# A minibinder against tubulin polymerization promoting protein

An aspartate projects from a helix of tubulin polymerization promoting protein, placing a negative charge among leucine, threonine, isoleucine and phenylalanine side chains. This patch of the target, with a lysine and an arginine nearby, is the site for a minibinder of 63 residues. All structures and effects on binding described here are computed rather than measured, each verdict reflecting how a predicted interface was rated.

Target sequence: MRPHNEQSRDRTSKRLSTESNGTSDGGMGSSTPVELTALEESFRRFAIHGDTRATGKDMHGKNWSKLCKDCGVIDGKNITLTDVDIVFSKVKKKSCRTITYDEFKVALGELARKKYKEKSGEDAEAEVFKLIEGKGPSSQELRGLLPLRPSAV

Starting binder sequence: SPEEEYYRREYLRALRRLRRLLIERGLDYTQEEVVERPYLRPEEYSARELVRRARKFYREFQQ

Predicted starting complex, target first:
Amino acid sequence: MRPHNEQSRDRTSKRLSTESNGTSDGGMGSSTPVELTALEESFRRFAIHGDTRATGKDMHGKNWSKLCKDCGVIDGKNITLTDVDIVFSKVKKKSCRTITYDEFKVALGELARKKYKEKSGEDAEAEVFKLIEGKGPSSQELRGLLPLRPSAV
Amino acid sequence: SPEEEYYRREYLRALRRLRRLLIERGLDYTQEEVVERPYLRPEEYSARELVRRARKFYREFQQ
Repeated sequence: MRPHNEQSRDRTSKRLSTESNGTSDGGMGSSTPVELTALEESFRRFAIHGDTRATGKDMHGKNWSKLCKDCGVIDGKNITLTDVDIVFSKVKKKSCRTITYDEFKVALGELARKKYKEKSGEDAEAEVFKLIEGKGPSSQELRGLLPLRPSAV
Repeated sequence: SPEEEYYRREYLRALRRLRRLLIERGLDYTQEEVVERPYLRPEEYSARELVRRARKFYREFQQ
């Protein structure tokens, strides 16, 4: 009659200590505002798009190109699909097929300086980051801007 | 016209070659996705001009 079963607490106690140890390793607990910006959140949303195996830690070239198209980095005059593809290949490690978040920021900086030639490098970079912040594939799927046949995932 | 047909075939060959290079570099595009690369200004370009641009893209990317 009394549900004083200790297995509930034992389970919770074991899981808490085990999961905390296993996941908090590597100082990744540094969730300072610098690491969890709106930009990084958008990066992760695009990085998992259309890929059931993606973790969001790194981004494939298709997701990078889609991000640049959907967010308006590609504008048909200063920044082309060619530019976007070249920068991806340039910033990624040769042994990898993906880019990290840090490499993604480097790639955006290169495109930004080409897109906004009249601005300082810092101002150009900020403008490109603004284009991407708050964006994700889910807003693209709700789109009234692309009347083509959107496929469900 | 026979000339337009020739360059249309050459364009498709250039796209396949470009796709192969892109895939080697981690850009795993389908054939349809590669088609967009030379279309940067499609309203201004004939099939012959698209062939030249696809080949130019290939060389720029290869560097």

The aspartate is target Asp85, and in the starting model it touches binder Leu27, Tyr29, Arg37 and Phe61. Each candidate carries one or more swaps and is compared with the reference, the best design so far, which is initially the starting binder.

## 1. Glu60 to Phe

Swapping Glu60 to Phe, in the binder's third helix, is expected to reduce affinity. The glutamate only grazes target Thr82 and Ile86. An aromatic ring might in principle cover their nonpolar surfaces, but the candidate has no reliable modelled placement, so the contacts cannot explain the loss. Glu60 stays.

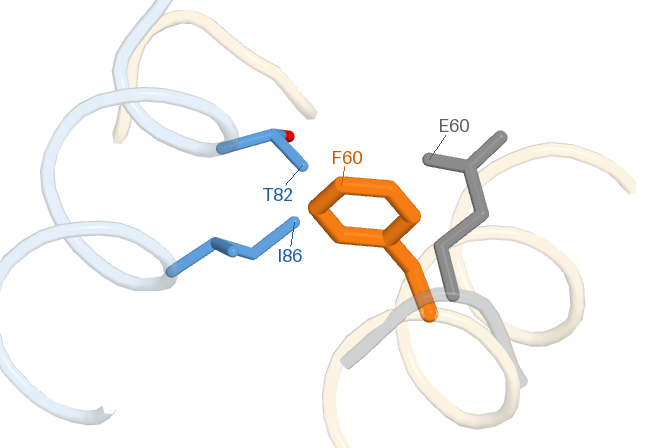
Glu60 to Phe is laid onto the earlier pose, with the old side chain gray, the new one orange and target Thr82 and Ile86 blue. Here and below, any dashes link polar atoms that lie close in one sampled model; the text counts only contacts that most of the models share.

## 2. Asp28 to Gln and Phe61 to Val

The candidate combining Asp28 to Gln with Phe61 to Val underperforms badly in silico. In the reference, Asp28 in the binder's first loop forms a salt bridge with target Arg97, while Phe61 in its third helix rests against target Asp85 and Ile86. The swaps remove a charge and shrink a hydrophobic side chain, and the binding mode becomes uncertain. Either could be responsible, and neither is kept.

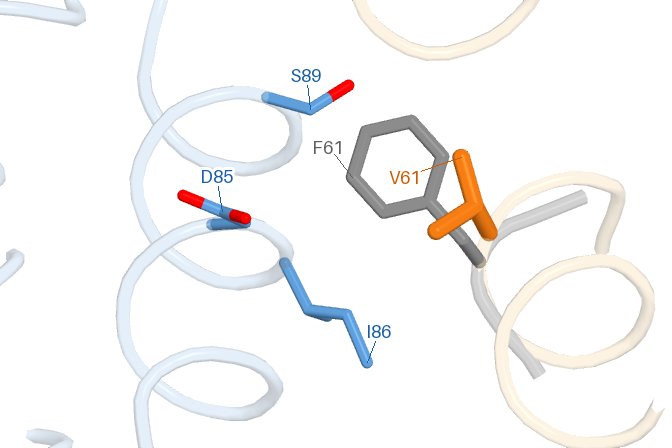
Phe61 to Val is overlaid on the earlier pose beside target Asp85, Ile86 and Ser89.

## 3. Gly26 to Gln and Tyr29 to His

Two swaps in the first loop, Gly26 to Gln and Tyr29 to His, are together predicted to be highly damaging. Binder Gly26 makes only glancing contact, but Tyr29 lies against target Lys62 and Asp85 and hydrogen-bonds to Ser65 and Asp85. Histidine may be too short to reach those partners, or glutamine may strain the loop. No dependable complex emerges to settle the question, and the reference stands.

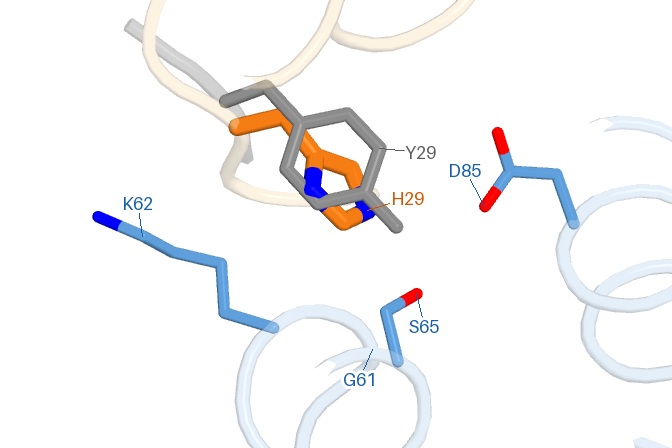
Tyr29 to His is shown on the earlier pose with target Gly61, Lys62, Ser65 and Asp85.

## 4. Tyr29 to Asp and Glu33 to Asp

Changing Tyr29 to Asp and Glu33 to Asp is expected to reduce affinity sharply. Glu33, in the binder's second helix, pairs with target Lys62, a salt bridge that a shorter acid may struggle to make. Aspartate at position 29 gives up the ring and probably brings like charge close to target Asp85. Both explanations are inferences, since the candidate cannot be placed with confidence. The pair is dropped.

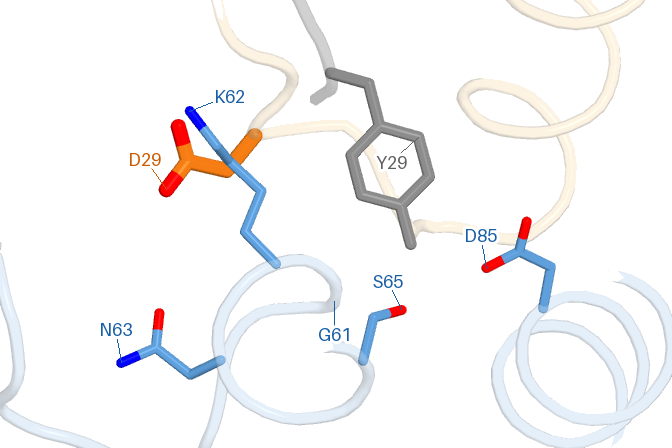
Tyr29 to Asp is superimposed on the earlier pose near target Lys62, Ser65 and Asp85.

## 5. Glu36 to Tyr

With Glu36 swapped to Tyr, the binder underperforms in silico. This second-helix position sits at the rim of the interface, just brushing target Leu81. The tyrosine variant has no well-defined pose, and so faint an original contact does little to explain why. The glutamate is retained.

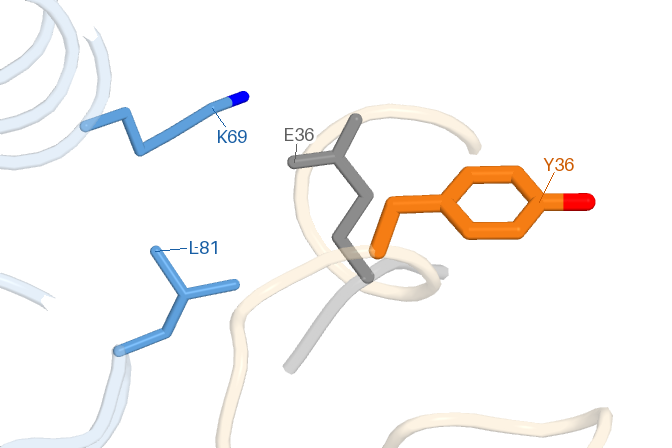
Glu36 to Tyr is laid onto the earlier pose alongside target Lys69 and Leu81.

## 6. Leu27 to Gln

The single swap Leu27 to Gln is predicted to be severely damaging. From the binder's first loop, the leucine nestles against target Gly61, Asp85 and Phe88. Glutamine is similar in size, yet it leaves the binder without a convincing position. The likely cost is pressing a polar amide against the target's phenyl ring where a hydrocarbon sat before. Leu27 remains.

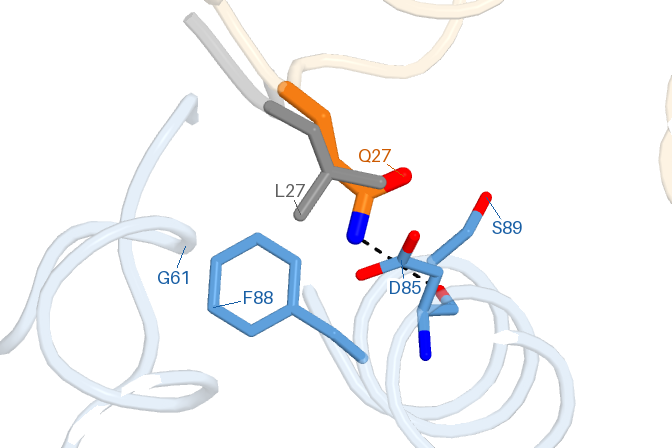
Leu27 to Gln appears among target Gly61, Asp85, Phe88 and Ser89.

## 7. Phe61 to Gly

Trimming binder Phe61 to Gly is expected to reduce affinity. The side chain that covered target Asp85 and Ile86 disappears, and the modelled arrangement becomes unreliable. Lost packing is a plausible cause, although glycine can also loosen a helix. The swap is set aside.

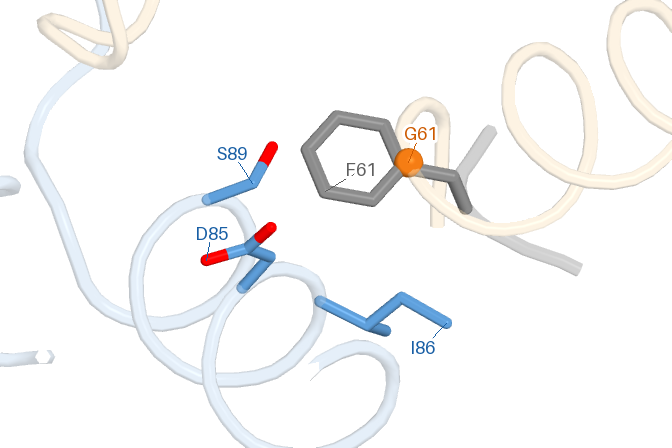
Phe61 to Gly is drawn with target Asp85, Ile86 and Ser89.

## 8. Pro38 to Tyr and Glu60 to Ala

A candidate carrying Pro38 to Tyr and Glu60 to Ala outperforms the reference in silico. The proline, in the binder's second helix, has no lasting contact with the target, whereas tyrosine leans on target Thr82 and hydrogen-bonds to Asp85. Binder Ala60 merely skims target Ile86, and the pose shifts.

The tyrosine's new contacts offer an explanation, but removing a proline or an acid may also help, so the gain belongs to the pair. Both swaps enter the new reference.

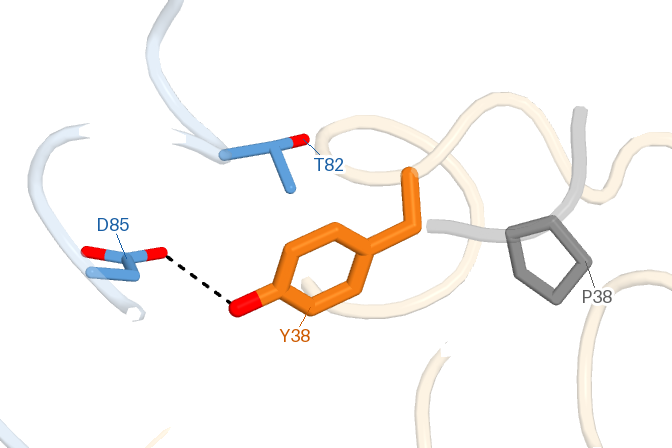
Pro38 to Tyr is shown with target Thr82 and Asp85, the old binder laid onto the new pose.

## 9. Asp28 to Gly

On its own, Asp28 to Gly is predicted to be damaging. The binder loop loses its salt bridge with target Arg97, and glycine makes no persistent contact in exchange. This suggests that the charge pair is useful, though added loop flexibility could contribute to the loss. Asp28 is kept.

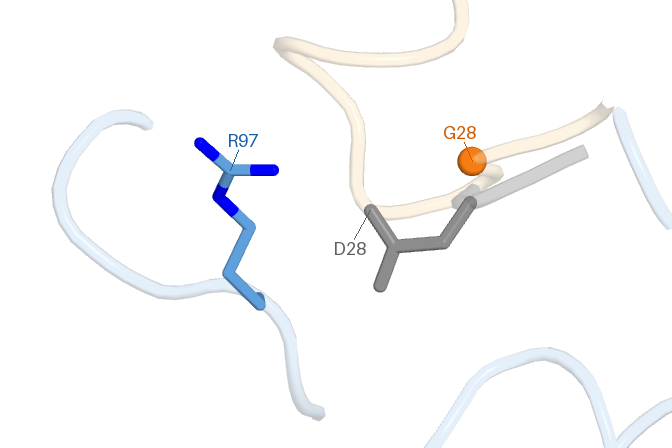
Asp28 to Gly is seen beside target Arg97.

## 10. Arg41 to His

Arg41 to His is predicted to be tolerated, leaving the candidate about level with the reference. Neither side chain at this binder loop position engages the target steadily, which fits the lack of effect. The reference continues with arginine.

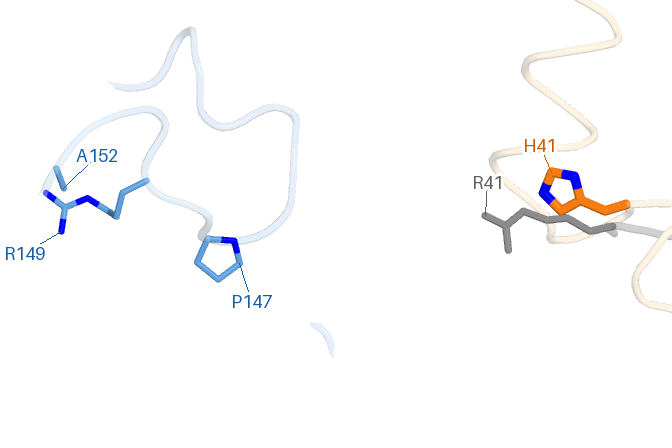
Arg41 to His is pictured with target Pro147, Arg149 and Ala152.

## 11. Tyr29 to Val and Tyr39 to Met

Pairing Tyr29 to Val with Tyr39 to Met gives a candidate that underperforms in silico. Binder Tyr29 both packs against target Asp85 and hydrogen-bonds to it. Valine, short and without a hydroxyl, manages only a light touch on target Lys62, and the binder moves. Loop position 39 has no stable target contact before or after, so the valine is the likelier cause, though it is not tested alone. Neither swap goes forward.

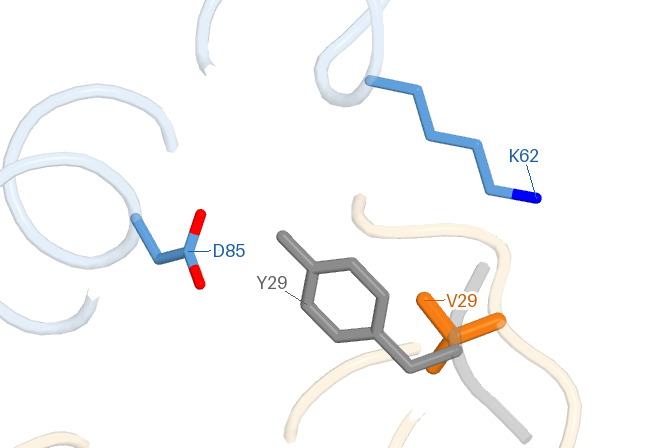
Tyr29 to Val is displayed with target Lys62 and Asp85.

## 12. Ile23 to Glu and Tyr29 to Asp

Together, Ile23 to Glu and Tyr29 to Asp are expected to reduce affinity greatly. Ile23, in the binder's first helix, has a backbone hydrogen bond with target Arg97, which need not depend on the side chain. Aspartate at position 29 again replaces a partner of target Asp85 with a charge likely to repel it. The complex is too uncertain to show either effect, and both swaps are discarded.

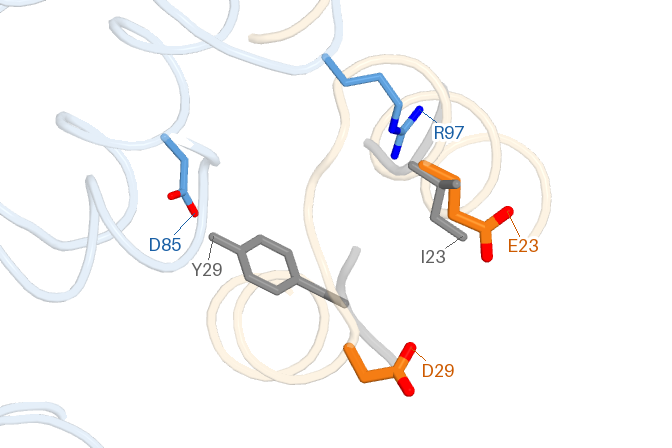
Tyr29 to Asp and Ile23 to Glu are overlaid on the earlier pose with target Asp85 and Arg97.

## 13. Asp28 to Tyr and Tyr38 to Ser

Asp28 to Tyr with Tyr38 to Ser underperforms in silico by a wide margin. The first swap removes the charge that pairs with target Arg97. The second keeps a hydroxyl but loses the ring that meets target Thr82, and serine probably cannot reach target Asp85. No credible pose results, the two effects cannot be separated, and the reference is unchanged.

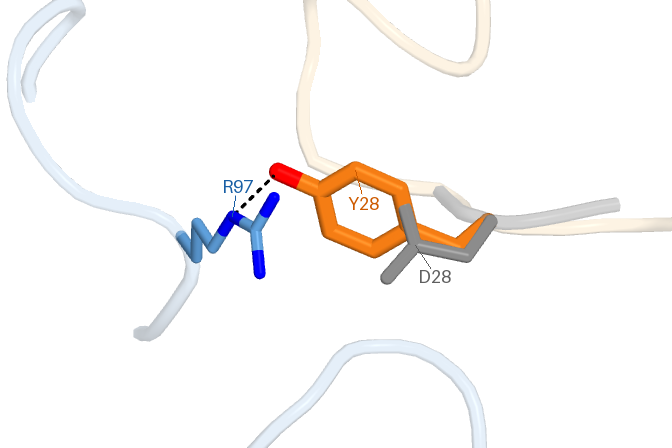
Asp28 to Tyr is shown next to target Arg97.

## 14. Gly26 to Trp

Enlarging Gly26 to Trp is predicted to be very damaging. The binder's glycine passes lightly over target Gly61, Phe88, Lys92 and Arg97, while the tryptophan variant finds no settled placement. There may be too little room for a large side chain, or the loop may need backbone angles that favor glycine. Either reading also fits the glutamine in candidate 3. Gly26 stays.

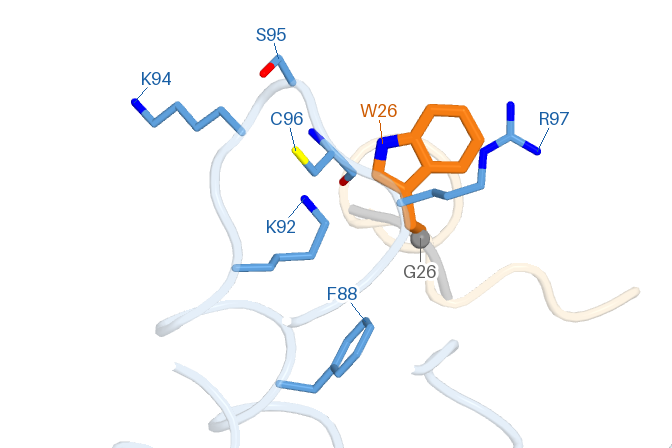
Gly26 to Trp is drawn with target residues including Phe88, Lys92 and Arg97.

## 15. Tyr39 to Ser

Swapping Tyr39 to Ser is expected to enhance affinity. Neither residue at this binder loop position holds a consistent contact with the target, so direct interactions do not account for the gain. An effect on the loop or on neighboring Tyr38 is possible but speculative. Ser39 joins the reference.

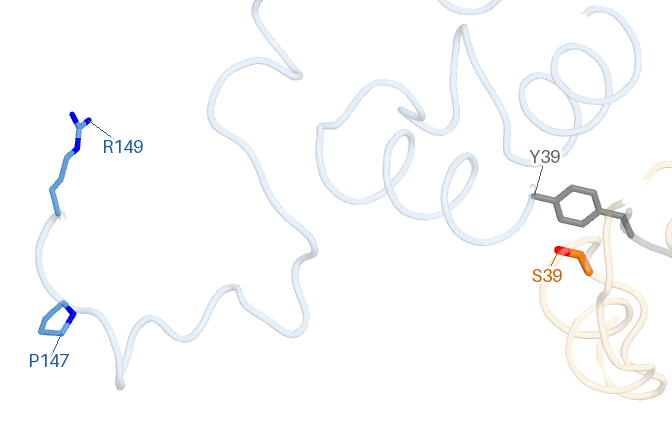
Tyr39 to Ser appears with target Pro147 and Arg149.

## 16. Asp28 to Arg and Tyr29 to Asp

The adjacent swaps Asp28 to Arg and Tyr29 to Asp are predicted to be strongly damaging. In the current reference, binder Asp28 has its salt bridge with target Arg97 and a backbone hydrogen bond with target Lys62. Binder Tyr29 lies against target Lys62 and Asp85 and hydrogen-bonds to the latter. The swaps would set arginine near arginine and aspartate near aspartate, and repulsion may explain why no clear binding mode remains. Neither is adopted.

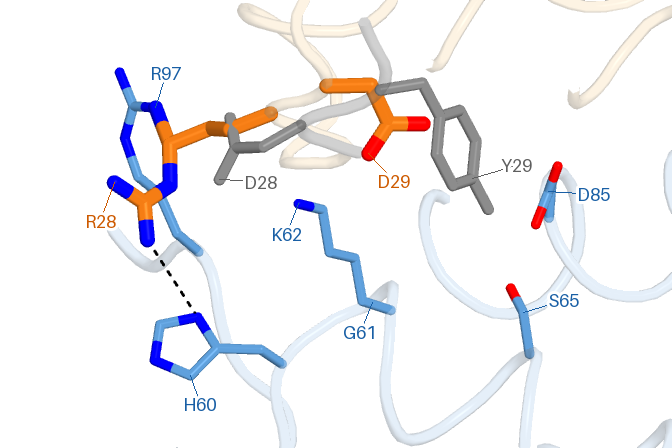
Asp28 to Arg and Tyr29 to Asp are placed on the earlier pose near target Lys62, Ser65, Asp85 and Arg97.

## 17. Tyr38 to Phe

With Tyr38 changed to Phe, the candidate underperforms heavily in silico. The phenyl ring rests on target Thr82, but the hydrogen bond to target Asp85 is gone. Because the two side chains differ only by a hydroxyl, this comparison points to that bond as an important contribution, one that ring packing does not appear to replace. The reference keeps Tyr38.

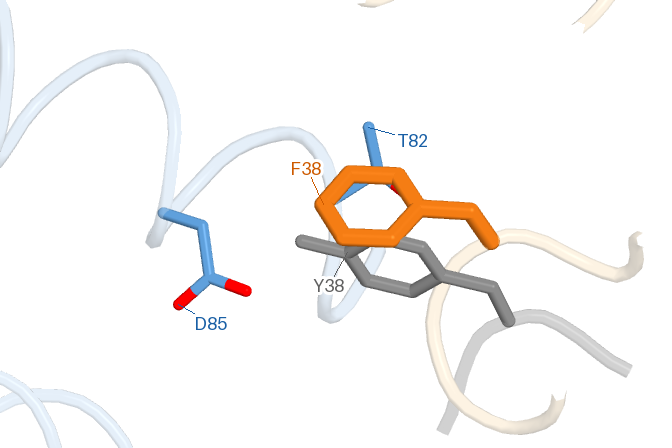
Tyr38 to Phe is viewed with target Thr82 and Asp85.

## 18. Phe61 to Ile

Phe61 to Ile is expected to enhance affinity greatly. The binder's phenylalanine lies across target Asp85, Ile86 and Ser89. Isoleucine preserves the packing against Asp85 and Ile86 and engages Ser89 through a backbone hydrogen bond. Elsewhere, binder Tyr38 settles against target Thr82 and binder Ala60 against target Ile86, while the salt bridge from binder Glu33 to target Lys62 is lost.

Isoleucine may be compact enough to let the surfaces fit more closely while supplying bulk that glycine lacks. The similar but smaller valine appears only alongside the loss of Asp28, so its own effect is unknown. Ile61 is carried forward.

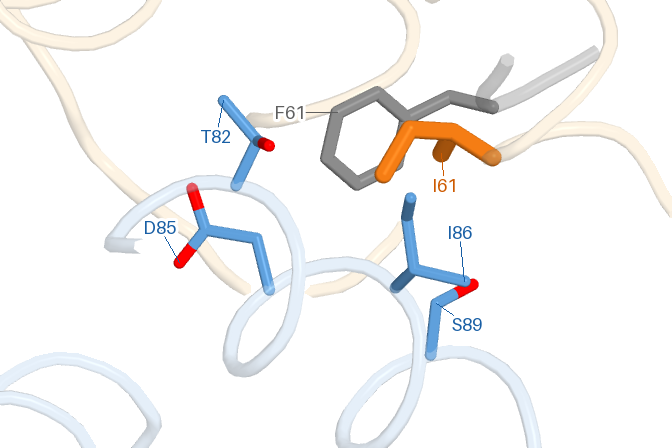
Phe61 to Ile is shown with target Thr82, Asp85, Ile86 and Ser89.

## The resulting design

Candidate 18 is the best overall. It combines Pro38 to Tyr, Tyr39 to Ser, Glu60 to Ala and Phe61 to Ile, far outperforms the starting binder in silico, and has a confidently predicted interface.

Final binder sequence: SPEEEYYRREYLRALRRLRRLLIERGLDYTQEEVVERYSLRPEEYSARELVRRARKFYRAIQQ

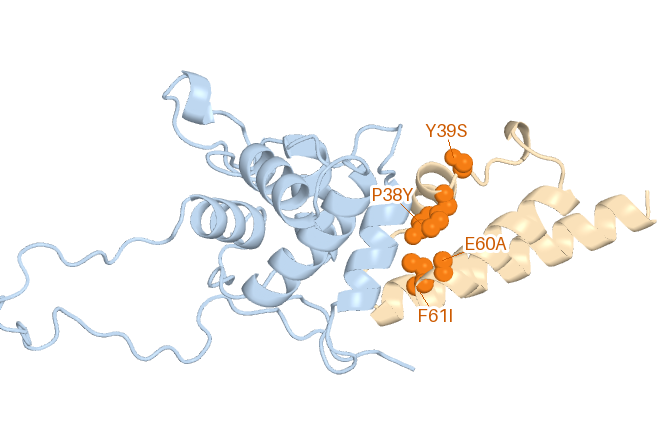
The whole final complex shows the target in pale blue, the binder in pale orange and the side chains that differ from the start as orange spheres.

## What the target wants from a binder

The predictions favor surrounding target Asp85 with hydrogen-bond donors and positive charge. Binder Tyr29 and Tyr38 both hydrogen-bond to it, with the clearest evidence supporting the hydroxyl of Tyr38. Binder Arg37, which no candidate varies, adds a salt bridge and also contacts target Ser65 and Leu81.

Around that polar center, the models favor aliphatic side chains of moderate size: binder Leu27 against target Gly61 and Phe88, and binder Ile61, accompanied by the small Ala60, against target Ile86. An acid at binder position 28 complements target Arg97. Binder Ile23, Arg25 and Phe57 meet target Arg97, Ser89 and Thr82 respectively, though none is tested alone. Serine is preferred to tyrosine at binder position 39 for reasons the contacts do not reveal.

On the binder, the predictions argue against bulk at position 26, a polar amide at 27, loss of the acid at 28, tyrosine at 36, loss of the hydroxyl at 38, phenylalanine at 60 and glycine at 61. Every candidate that replaces Tyr29 also underperforms in silico, always with a second swap present, so the cautious choice is to keep that tyrosine and hold negative charge away from target Asp85.